The target is the RNA-binding domain of transcription termination factor Rho 1 from Ehrlichia chaffeensis: AAIGGGVVEILSDGFGFLRSPEANYAASGDDVYISAGQIKKFNLRTGDIVSGEIRAPSEKERYFTLVKAHSINFTD

The starting binder was an antibody Fv: VH: QVQLQQWGAGLLKPSETLSLTCAVYGGSVSSASLSWIRQPPGKGLEWIGEITRSGRLLYNPSLKSRVTMSVDTSKNQFSLKVSSVTAADTAVYFCARESRRRTLTVVWGKGTTVTVSS VL: QSVLTQPPSASGTPGQRVSISCSGSSSNGGGLLVWWYQQLPGTAPKLLIFDNDKRPSGVPDRFSGSKSGTSASLAISGLRSEDEADYYCAAIYIDETDYVFGTGTKVTVL

Predicted starting complex, target first:
């Protein structure tokens, strides 16, 4: 499974992205989508540093997606 | 400051191939999103496609069969081709670059007028 | 192909607030990520709002964006004559690849 990470940014509708403001953090090459459900499930907040499993977009999808958080702010 | 300069042939006959180039100054084609957008005279904006930061090519489905985009990293340029043009392809064509490295930066080219005549 | 519908026109007098709607549809209830552009006559579009409600550096705070579901809105408060322009929303549905422009709104300052 692919591993990605970044800084959580939650948007007004409650979904968000793992942002990689430095190019060398862009393991996927693009930002990673986080569903509102995942944000609630892991109690994520804007500014949290997350790493975890990501999946590549299908042909009909634009973004990598966070599947499972492994660490939040360097804590399992 | 990032600036975009675009060029290409502005007058085409039906069935020819439109070819436009966009050069990036003060920034890189790498690690940025690169887009092409067009606007027919008196009409709205239409997204043609995008080369993502990771290099993935995304095309407007209504144009996909006729559109090719590419990047030349050695020249710091990106390009658009539209094959089999008709009068419906007459438009101002814009290139655009988006970067999110430290802050969001979005820059558009000034546009290239393309006319497809009879 | 998704369609983003805007009113064809909107108007106001100087100092008033003008709002422009941008309505889309979603087959799966996926999130909508929205941009707003201002296009002055004869020029390239200028980004006013990104990521639903954020302003780039240099855009006055009298421009604000909001979003609820598949519906978005741009508000221009303190309307000025230089705001007379065409305004476009653009969006991505998160579960799709397409970047789609709205139909455009001509704002007239009376």

Numbering is sequential along each chain, not by an antibody scheme. Binder residues are marked heavy or light, and unmarked residues belong to the target.

The site had an aromatic patch (F15, F17, Y33 and Y63), a charged edge (E9, D13 and R19), an acidic loop (S28 to D31) and a loop running from P57 to Y63. The light chain covered the patch and the edge, CDR-H2 held the acidic loop, and both chains met at R62. Every structure and binding outcome here was computed, with nothing measured. Each round added mutations to the working design, the best one so far.

Round 1 tried heavy R56M + light L32I, which slightly underperformed in silico. In CDR-H2, the arginine had hydrogen bonded to the backbone of S58, E61 and R62, whereas methionine could only rest against P57 and R62. The CDR-L1 position made little contact either way, so the lost bonds were the likelier cost. The starting design was retained.

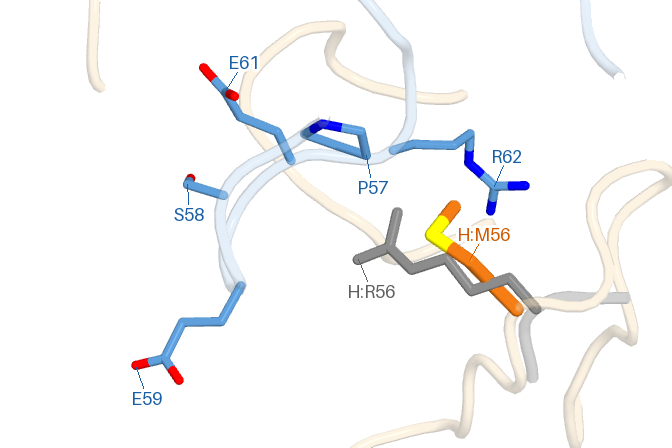
Heavy R56M near target P57, S58, E61 and R62, with the old side chain gray, the new one orange and target residues blue. Only one of the repeated predictions is pictured each time, with dashes for its possible hydrogen bonds; only those that persist from model to model count as bonds in the text.

In round 2, light D95W + T97E was predicted to weaken binding and was dropped. Within CDR-L3, the tryptophan reached Y33, while the glutamate exchanged threonine's packing against K60 and E61 for a backbone bond to K60. Added bulk or an acid near E61 may have outweighed the new contacts.

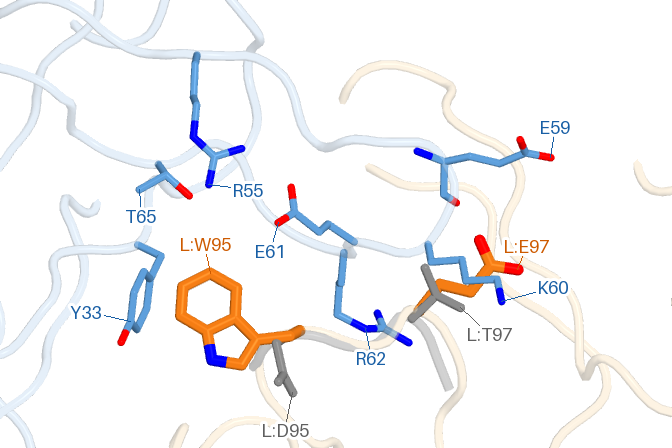
Light T97E + D95W near target Y33, K60, E61 and R62.

Round 3 introduced light I92T + T97S, and predicted affinity rose. At light 92 in CDR-L3, threonine kept isoleucine's contact with R62 and added packing and a hydrogen bond to Y63, a natural partner for a small hydroxyl side chain. The serine gave up packing against K60 and E61 but made backbone bonds with K60 and R62. Both mutations entered the working design.

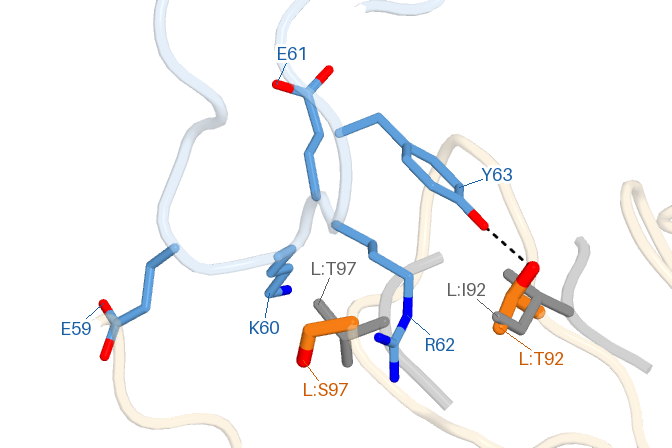
Light T97S + I92T near target K60, E61, R62 and Y63.

With heavy L58E + light L33W + light S97E in round 4, predicted affinity fell sharply, and the set was discarded. The complex could not be modelled reliably, leaving only the old contacts as clues. Heavy L58 in CDR-H2 had lain against R62, and light L33 in CDR-L1 against F17. Tryptophan may have crowded the aromatic patch, but either new acid could also have contributed.

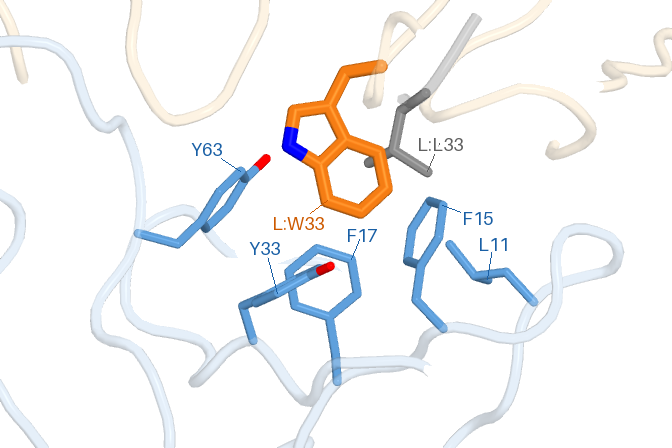
Light L33W near target F15, F17, Y33 and Y63.

Round 5 combined heavy E50K + heavy R100Y + light L33V, which greatly underperformed in silico and was rejected. Again, no trustworthy arrangement emerged. Heavy E50 in CDR-H2 had formed a salt bridge with R62, so lysine plausibly turned attraction into repulsion. The set also removed the CDR-H3 arginine that paired with D31 and shortened the side chain facing F17.

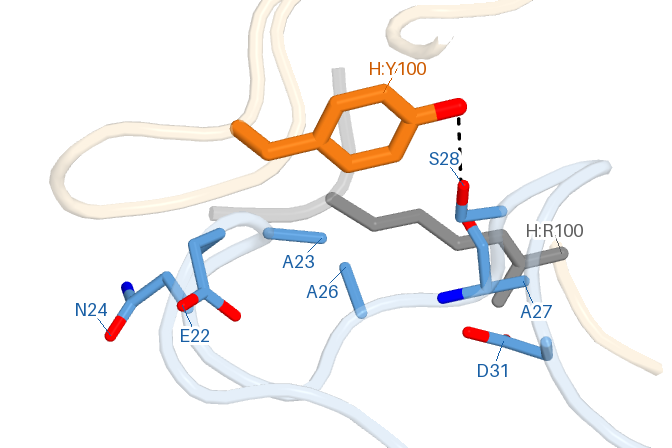
Heavy R100Y near target E22, S28 and D31.

Light E96D + S97T, in round 6, left predicted affinity about level, so the working design stood. The aspartate preserved a backbone bond to K60, and the restored threonine again lay against K60 and E61. Since this reversal seemed to cost little, light I92T was probably the more useful half of round 3.

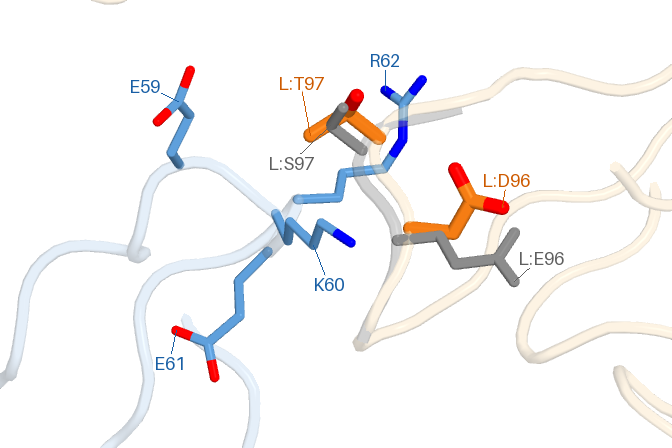
Light S97T + E96D along target E59 to R62.

Round 7 tested light I94L + E96S, which was predicted to boost binding slightly and was carried forward. In CDR-L3, leucine kept the contact with Y33 but lost Y63, and serine gave up the backbone bond to K60. These contacts did not explain the gain, though removing an acid near E59 and E61 may have helped.

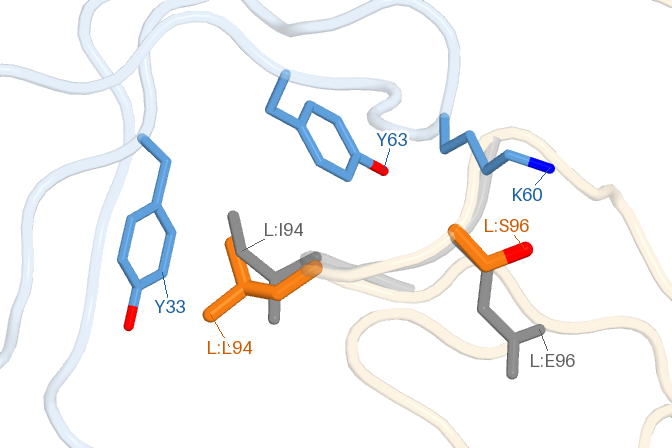
Light I94L + E96S near target Y33, K60 and Y63.

In round 8, heavy R53Q + light Y99F performed much like the working design in silico and was not adopted. Glutamine in CDR-H2 lost the salt bridge to D31 but kept the backbone bond to D30 and settled against G29, suggesting that this charge was dispensable. Either ring at light 99 in CDR-L3 only grazed R62.

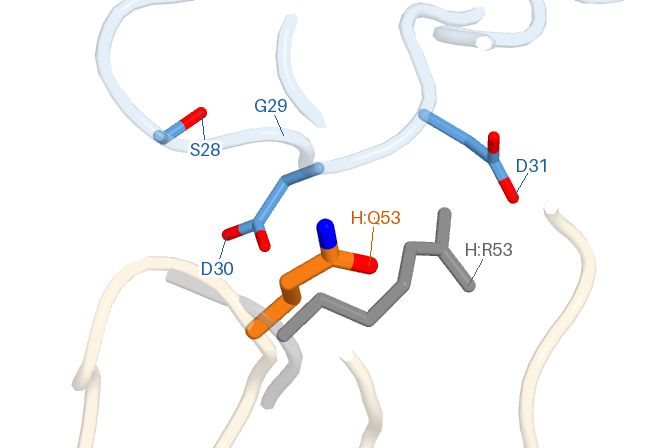
Heavy R53Q beside target S28, G29, D30 and D31.

Round 9 brought heavy R53Q + heavy S99K + light G29S, with no appreciable change in predicted affinity. The glutamine hydrogen bonded with G29 and D30, and the CDR-L1 serine stayed clear of the target. Lysine gave a previously idle CDR-H3 position a salt bridge to E22, but exposed ion pairs often add little because water competes for them. None of the three was kept.

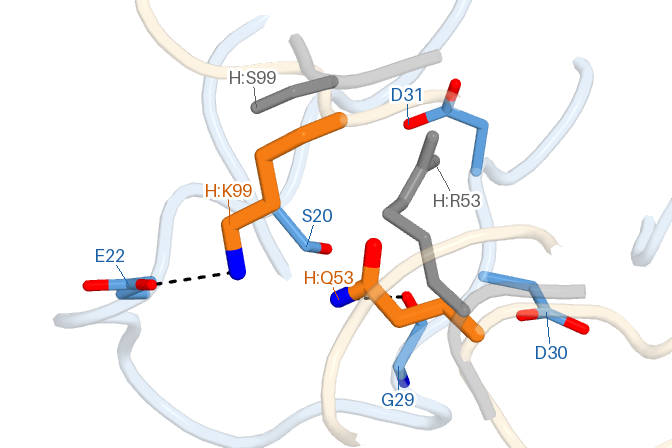
Heavy R53Q + S99K near target E22, G29, D30 and D31.

Heavy R56Y + light T92N, in round 10, was predicted to diminish binding and was set aside. Tyrosine lay against A56, P57 and F64 without replacing arginine's bonds to the target backbone, echoing round 1. Asparagine kept the hydrogen bond to Y63 but no longer packed against it, so either mutation could have contributed.

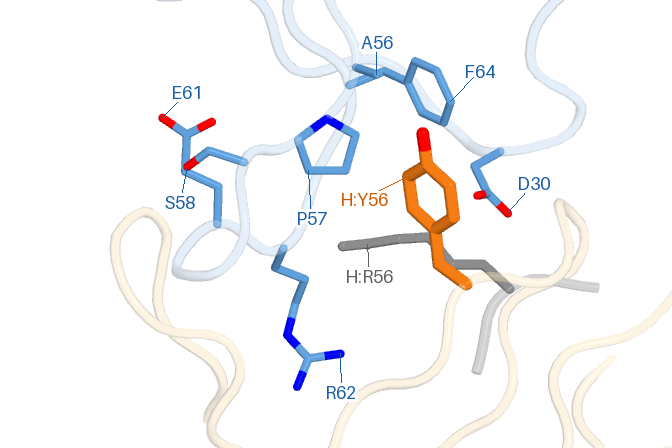
Heavy R56Y near target A56, P57, R62 and F64.

Round 11 paired heavy R56D + light L33M, and predicted affinity fell steeply. Aspartate lost the same backbone bonds and also put a negative charge near D30. The methionine still met F17 but exchanged F15 for Y63. Repulsion on top of lost bonds would fit the larger decline, although the pair did not isolate it. The working design was unchanged.

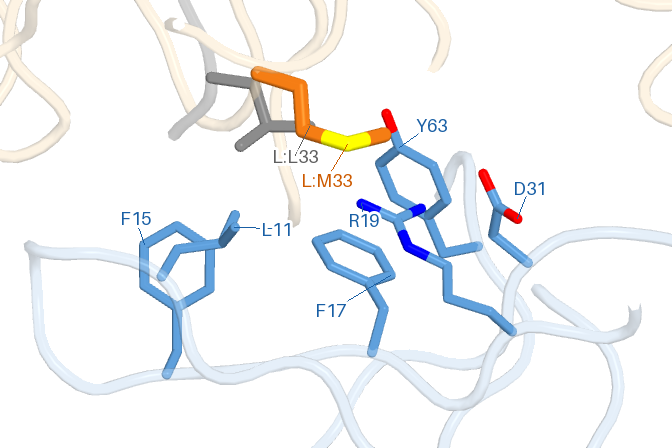
Light L33M near target F15, F17 and Y63.

In round 12, light L32M + K54M was predicted to weaken binding greatly and was rejected. Light L32, marginal at the start, by now nestled against F15, Y33 and Y63, whereas methionine merely brushed F15. In CDR-L2, replacing the lysine removed the salt bridge to E9. A snug hydrophobic fit and a charge pair were thus lost together.

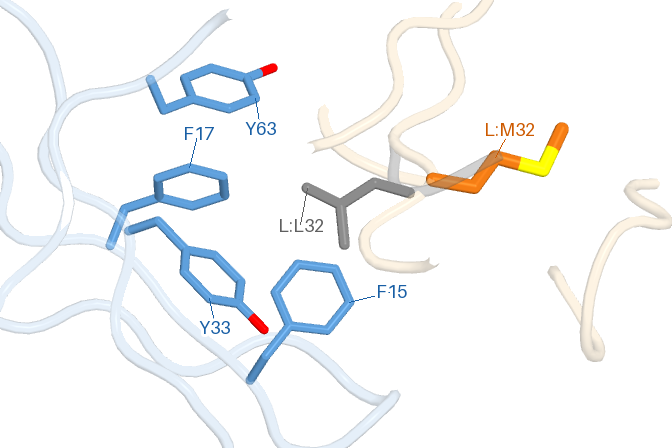
Light L32M near target F15, F17, Y33 and Y63.

Round 13 tried heavy R53Q + light G30D + light G31L, which slightly outperformed the working design in silico and replaced it. Glutamine traded the D31 salt bridge for a hydrogen bond to the G29 backbone. Neither CDR-L1 position made lasting contact before or after. Heavy R53Q had appeared in two neutral sets, so replacing the flexible glycines may have helped by steadying their loop, though the contacts could not show this.

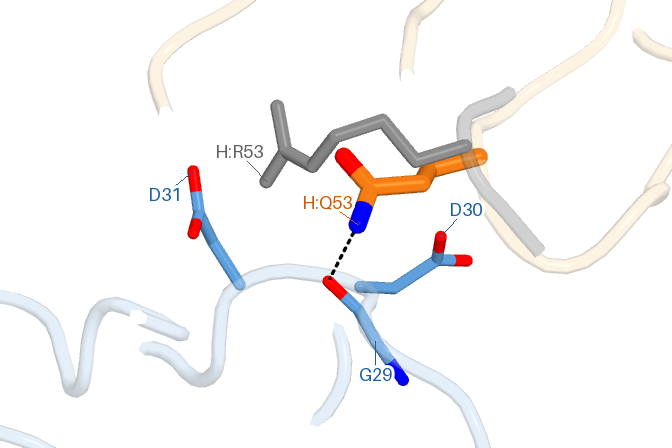
Heavy R53Q beside target G29, D30 and D31.

After heavy R101S + light S97P in round 14, predicted affinity held steady, and neither was retained. Heavy 101 in CDR-H3 remained at the fringe, near P21. Proline, which lacks an amide hydrogen, lost the backbone bond to K60 but packed against that residue and kept the bond to R62, perhaps an even trade.

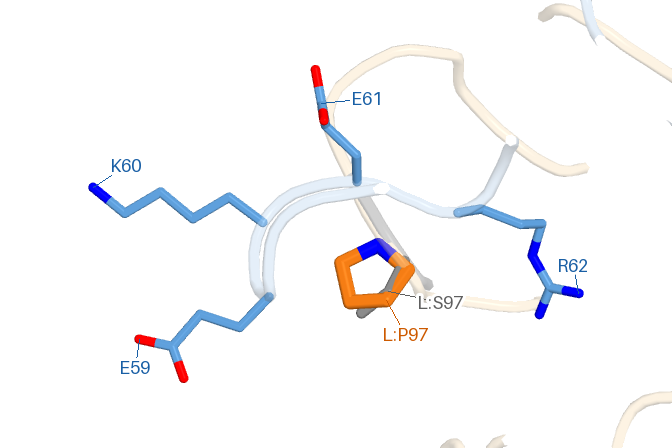
Light S97P along target E59 to R62.

Round 15 introduced light L32Y + L33Y + L94M, which underperformed by a wide margin in silico and was dropped. No dependable model of the complex resulted. The three leucines had together covered F15, F17, Y33 and Y63. As in round 4, larger rings may not have fitted against this patch.

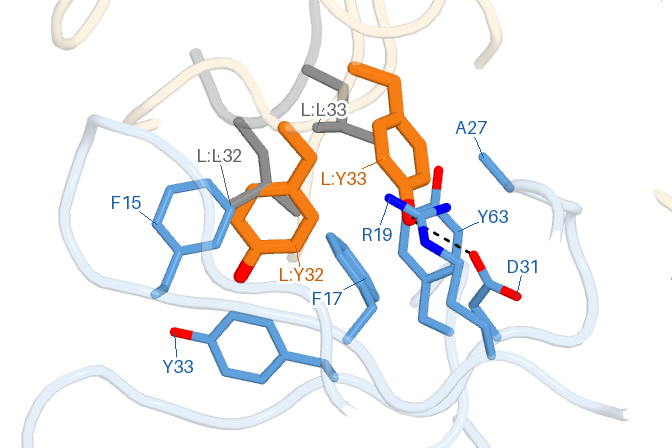
Light L33Y + L32Y near target F15, F17, Y33 and Y63.

Heavy R100Y + light S97P, in round 16, was predicted to diminish binding and was not kept. Tyrosine packed against R19 and removed a positive charge from beside it, but sacrificed the salt bridge to D31. Proline made the same contacts as in the neutral round 14, which pointed to the lost arginine as the likelier cause.

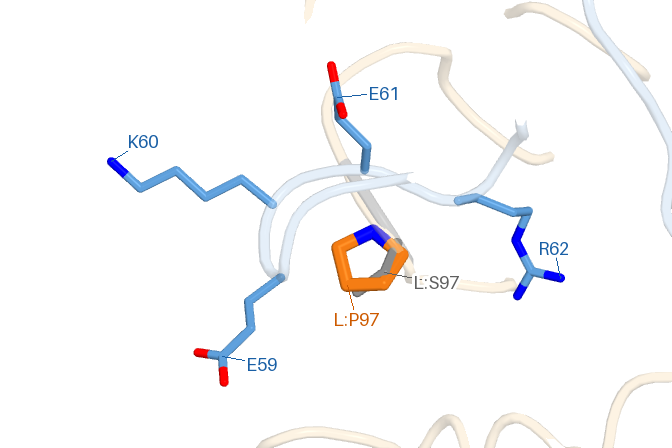
Light S97P beside target K60, E61 and R62.

Round 17 tested light Y93W + L94W + S97K, and predicted affinity fell, leaving the working design in place. Light W93 remained peripheral, light W94 touched E61 as well as Y33, and the lysine bonded to the E59 backbone. Meanwhile heavy Q53 lost its bonds to G29 and D30, suggesting that a bulkier CDR-L3 shifted the heavy chain's seating.

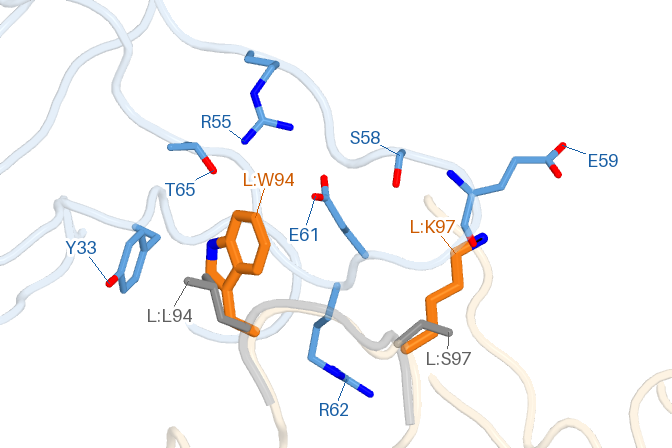
Light S97K + L94W near target Y33, E59, E61 and R62.

In round 18, light S97P + Y99L made little difference to predicted binding and was passed over. Proline again swapped a bond to K60 for packing, and leucine, like the tyrosine before it, scarcely reached R62. This end of CDR-L3 appeared tolerant of modest changes.

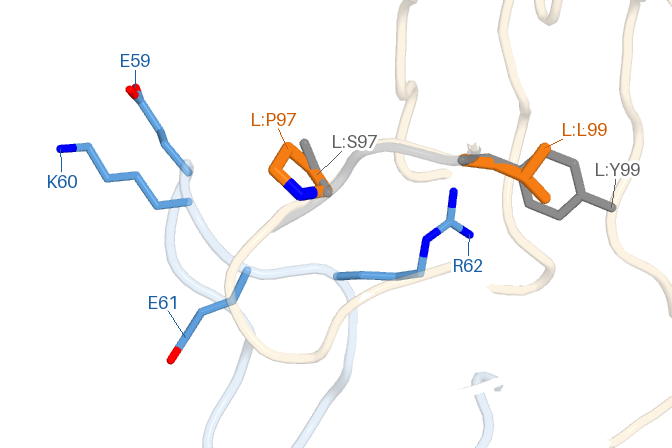
Light S97P + Y99L along target E59 to R62.

Round 19 combined heavy R100W + light K54L, which was predicted to weaken binding and was discarded. Tryptophan lay against R19 and made a backbone bond to E22, which also gained other heavy-chain partners. These gains apparently did not repay two lost salt bridges, from heavy R100 to D31 and from light K54 to E9.

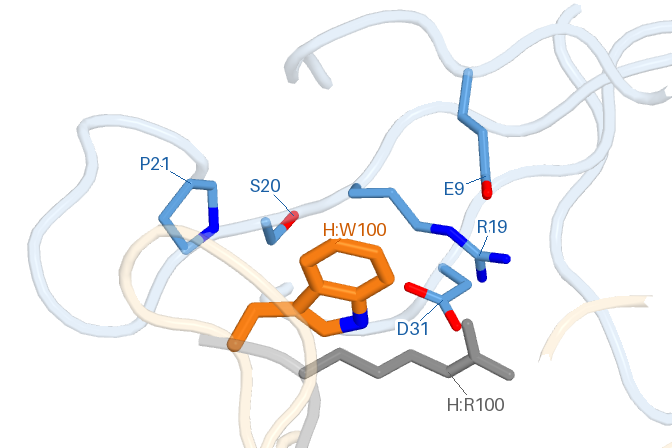
Heavy R100W near target R19, S20, P21 and D31.

The best design overall was the one reached in round 13: VH: QVQLQQWGAGLLKPSETLSLTCAVYGGSVSSASLSWIRQPPGKGLEWIGEITQSGRLLYNPSLKSRVTMSVDTSKNQFSLKVSSVTAADTAVYFCARESRRRTLTVVWGKGTTVTVSS VL: QSVLTQPPSASGTPGQRVSISCSGSSSNGDLLLVWWYQQLPGTAPKLLIFDNDKRPSGVPDRFSGSKSGTSASLAISGLRSEDEADYYCAATYLDSSDYVFGTGTKVTVL

It carried heavy R53Q and light G30D + G31L + I92T + I94L + E96S + T97S. It far outperformed the start in silico, and its interface was predicted with confidence.

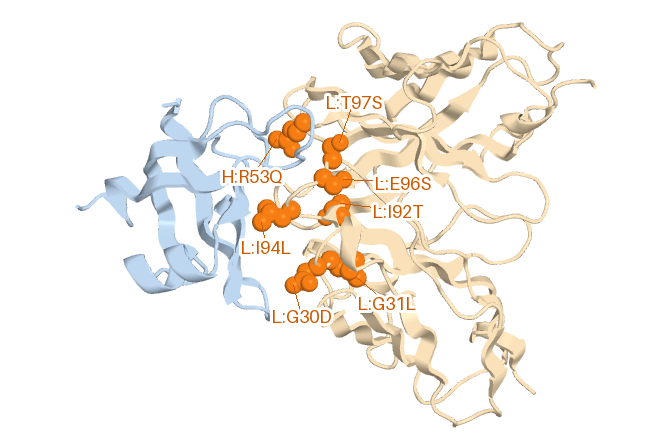
The final complex, with the target pale blue, the binder pale orange and side chains that differ from the start as orange spheres.

For this target, the predictions favored leucines at light 32, 33 and 94 over the aromatic patch, and a small polar threonine at light 92 to bond with Y63. Around R62, they favored an acid at heavy 50 and an arginine at heavy 56 to donate hydrogen bonds to the target backbone. They also favored keeping heavy R100 opposite D31 and light K54 opposite E9. Neutral glutamine sufficed at heavy 53, and light 97 accepted compact serine, threonine or proline.

The predictions disfavored large rings in place of the patch-facing leucines, an acid at heavy 56, long charged side chains at light 97, and exchanging the polar contacts of heavy R56, heavy R100 or light K54 for hydrophobic side chains. Because mutations always came in groups, each of these preferences was an inference across rounds.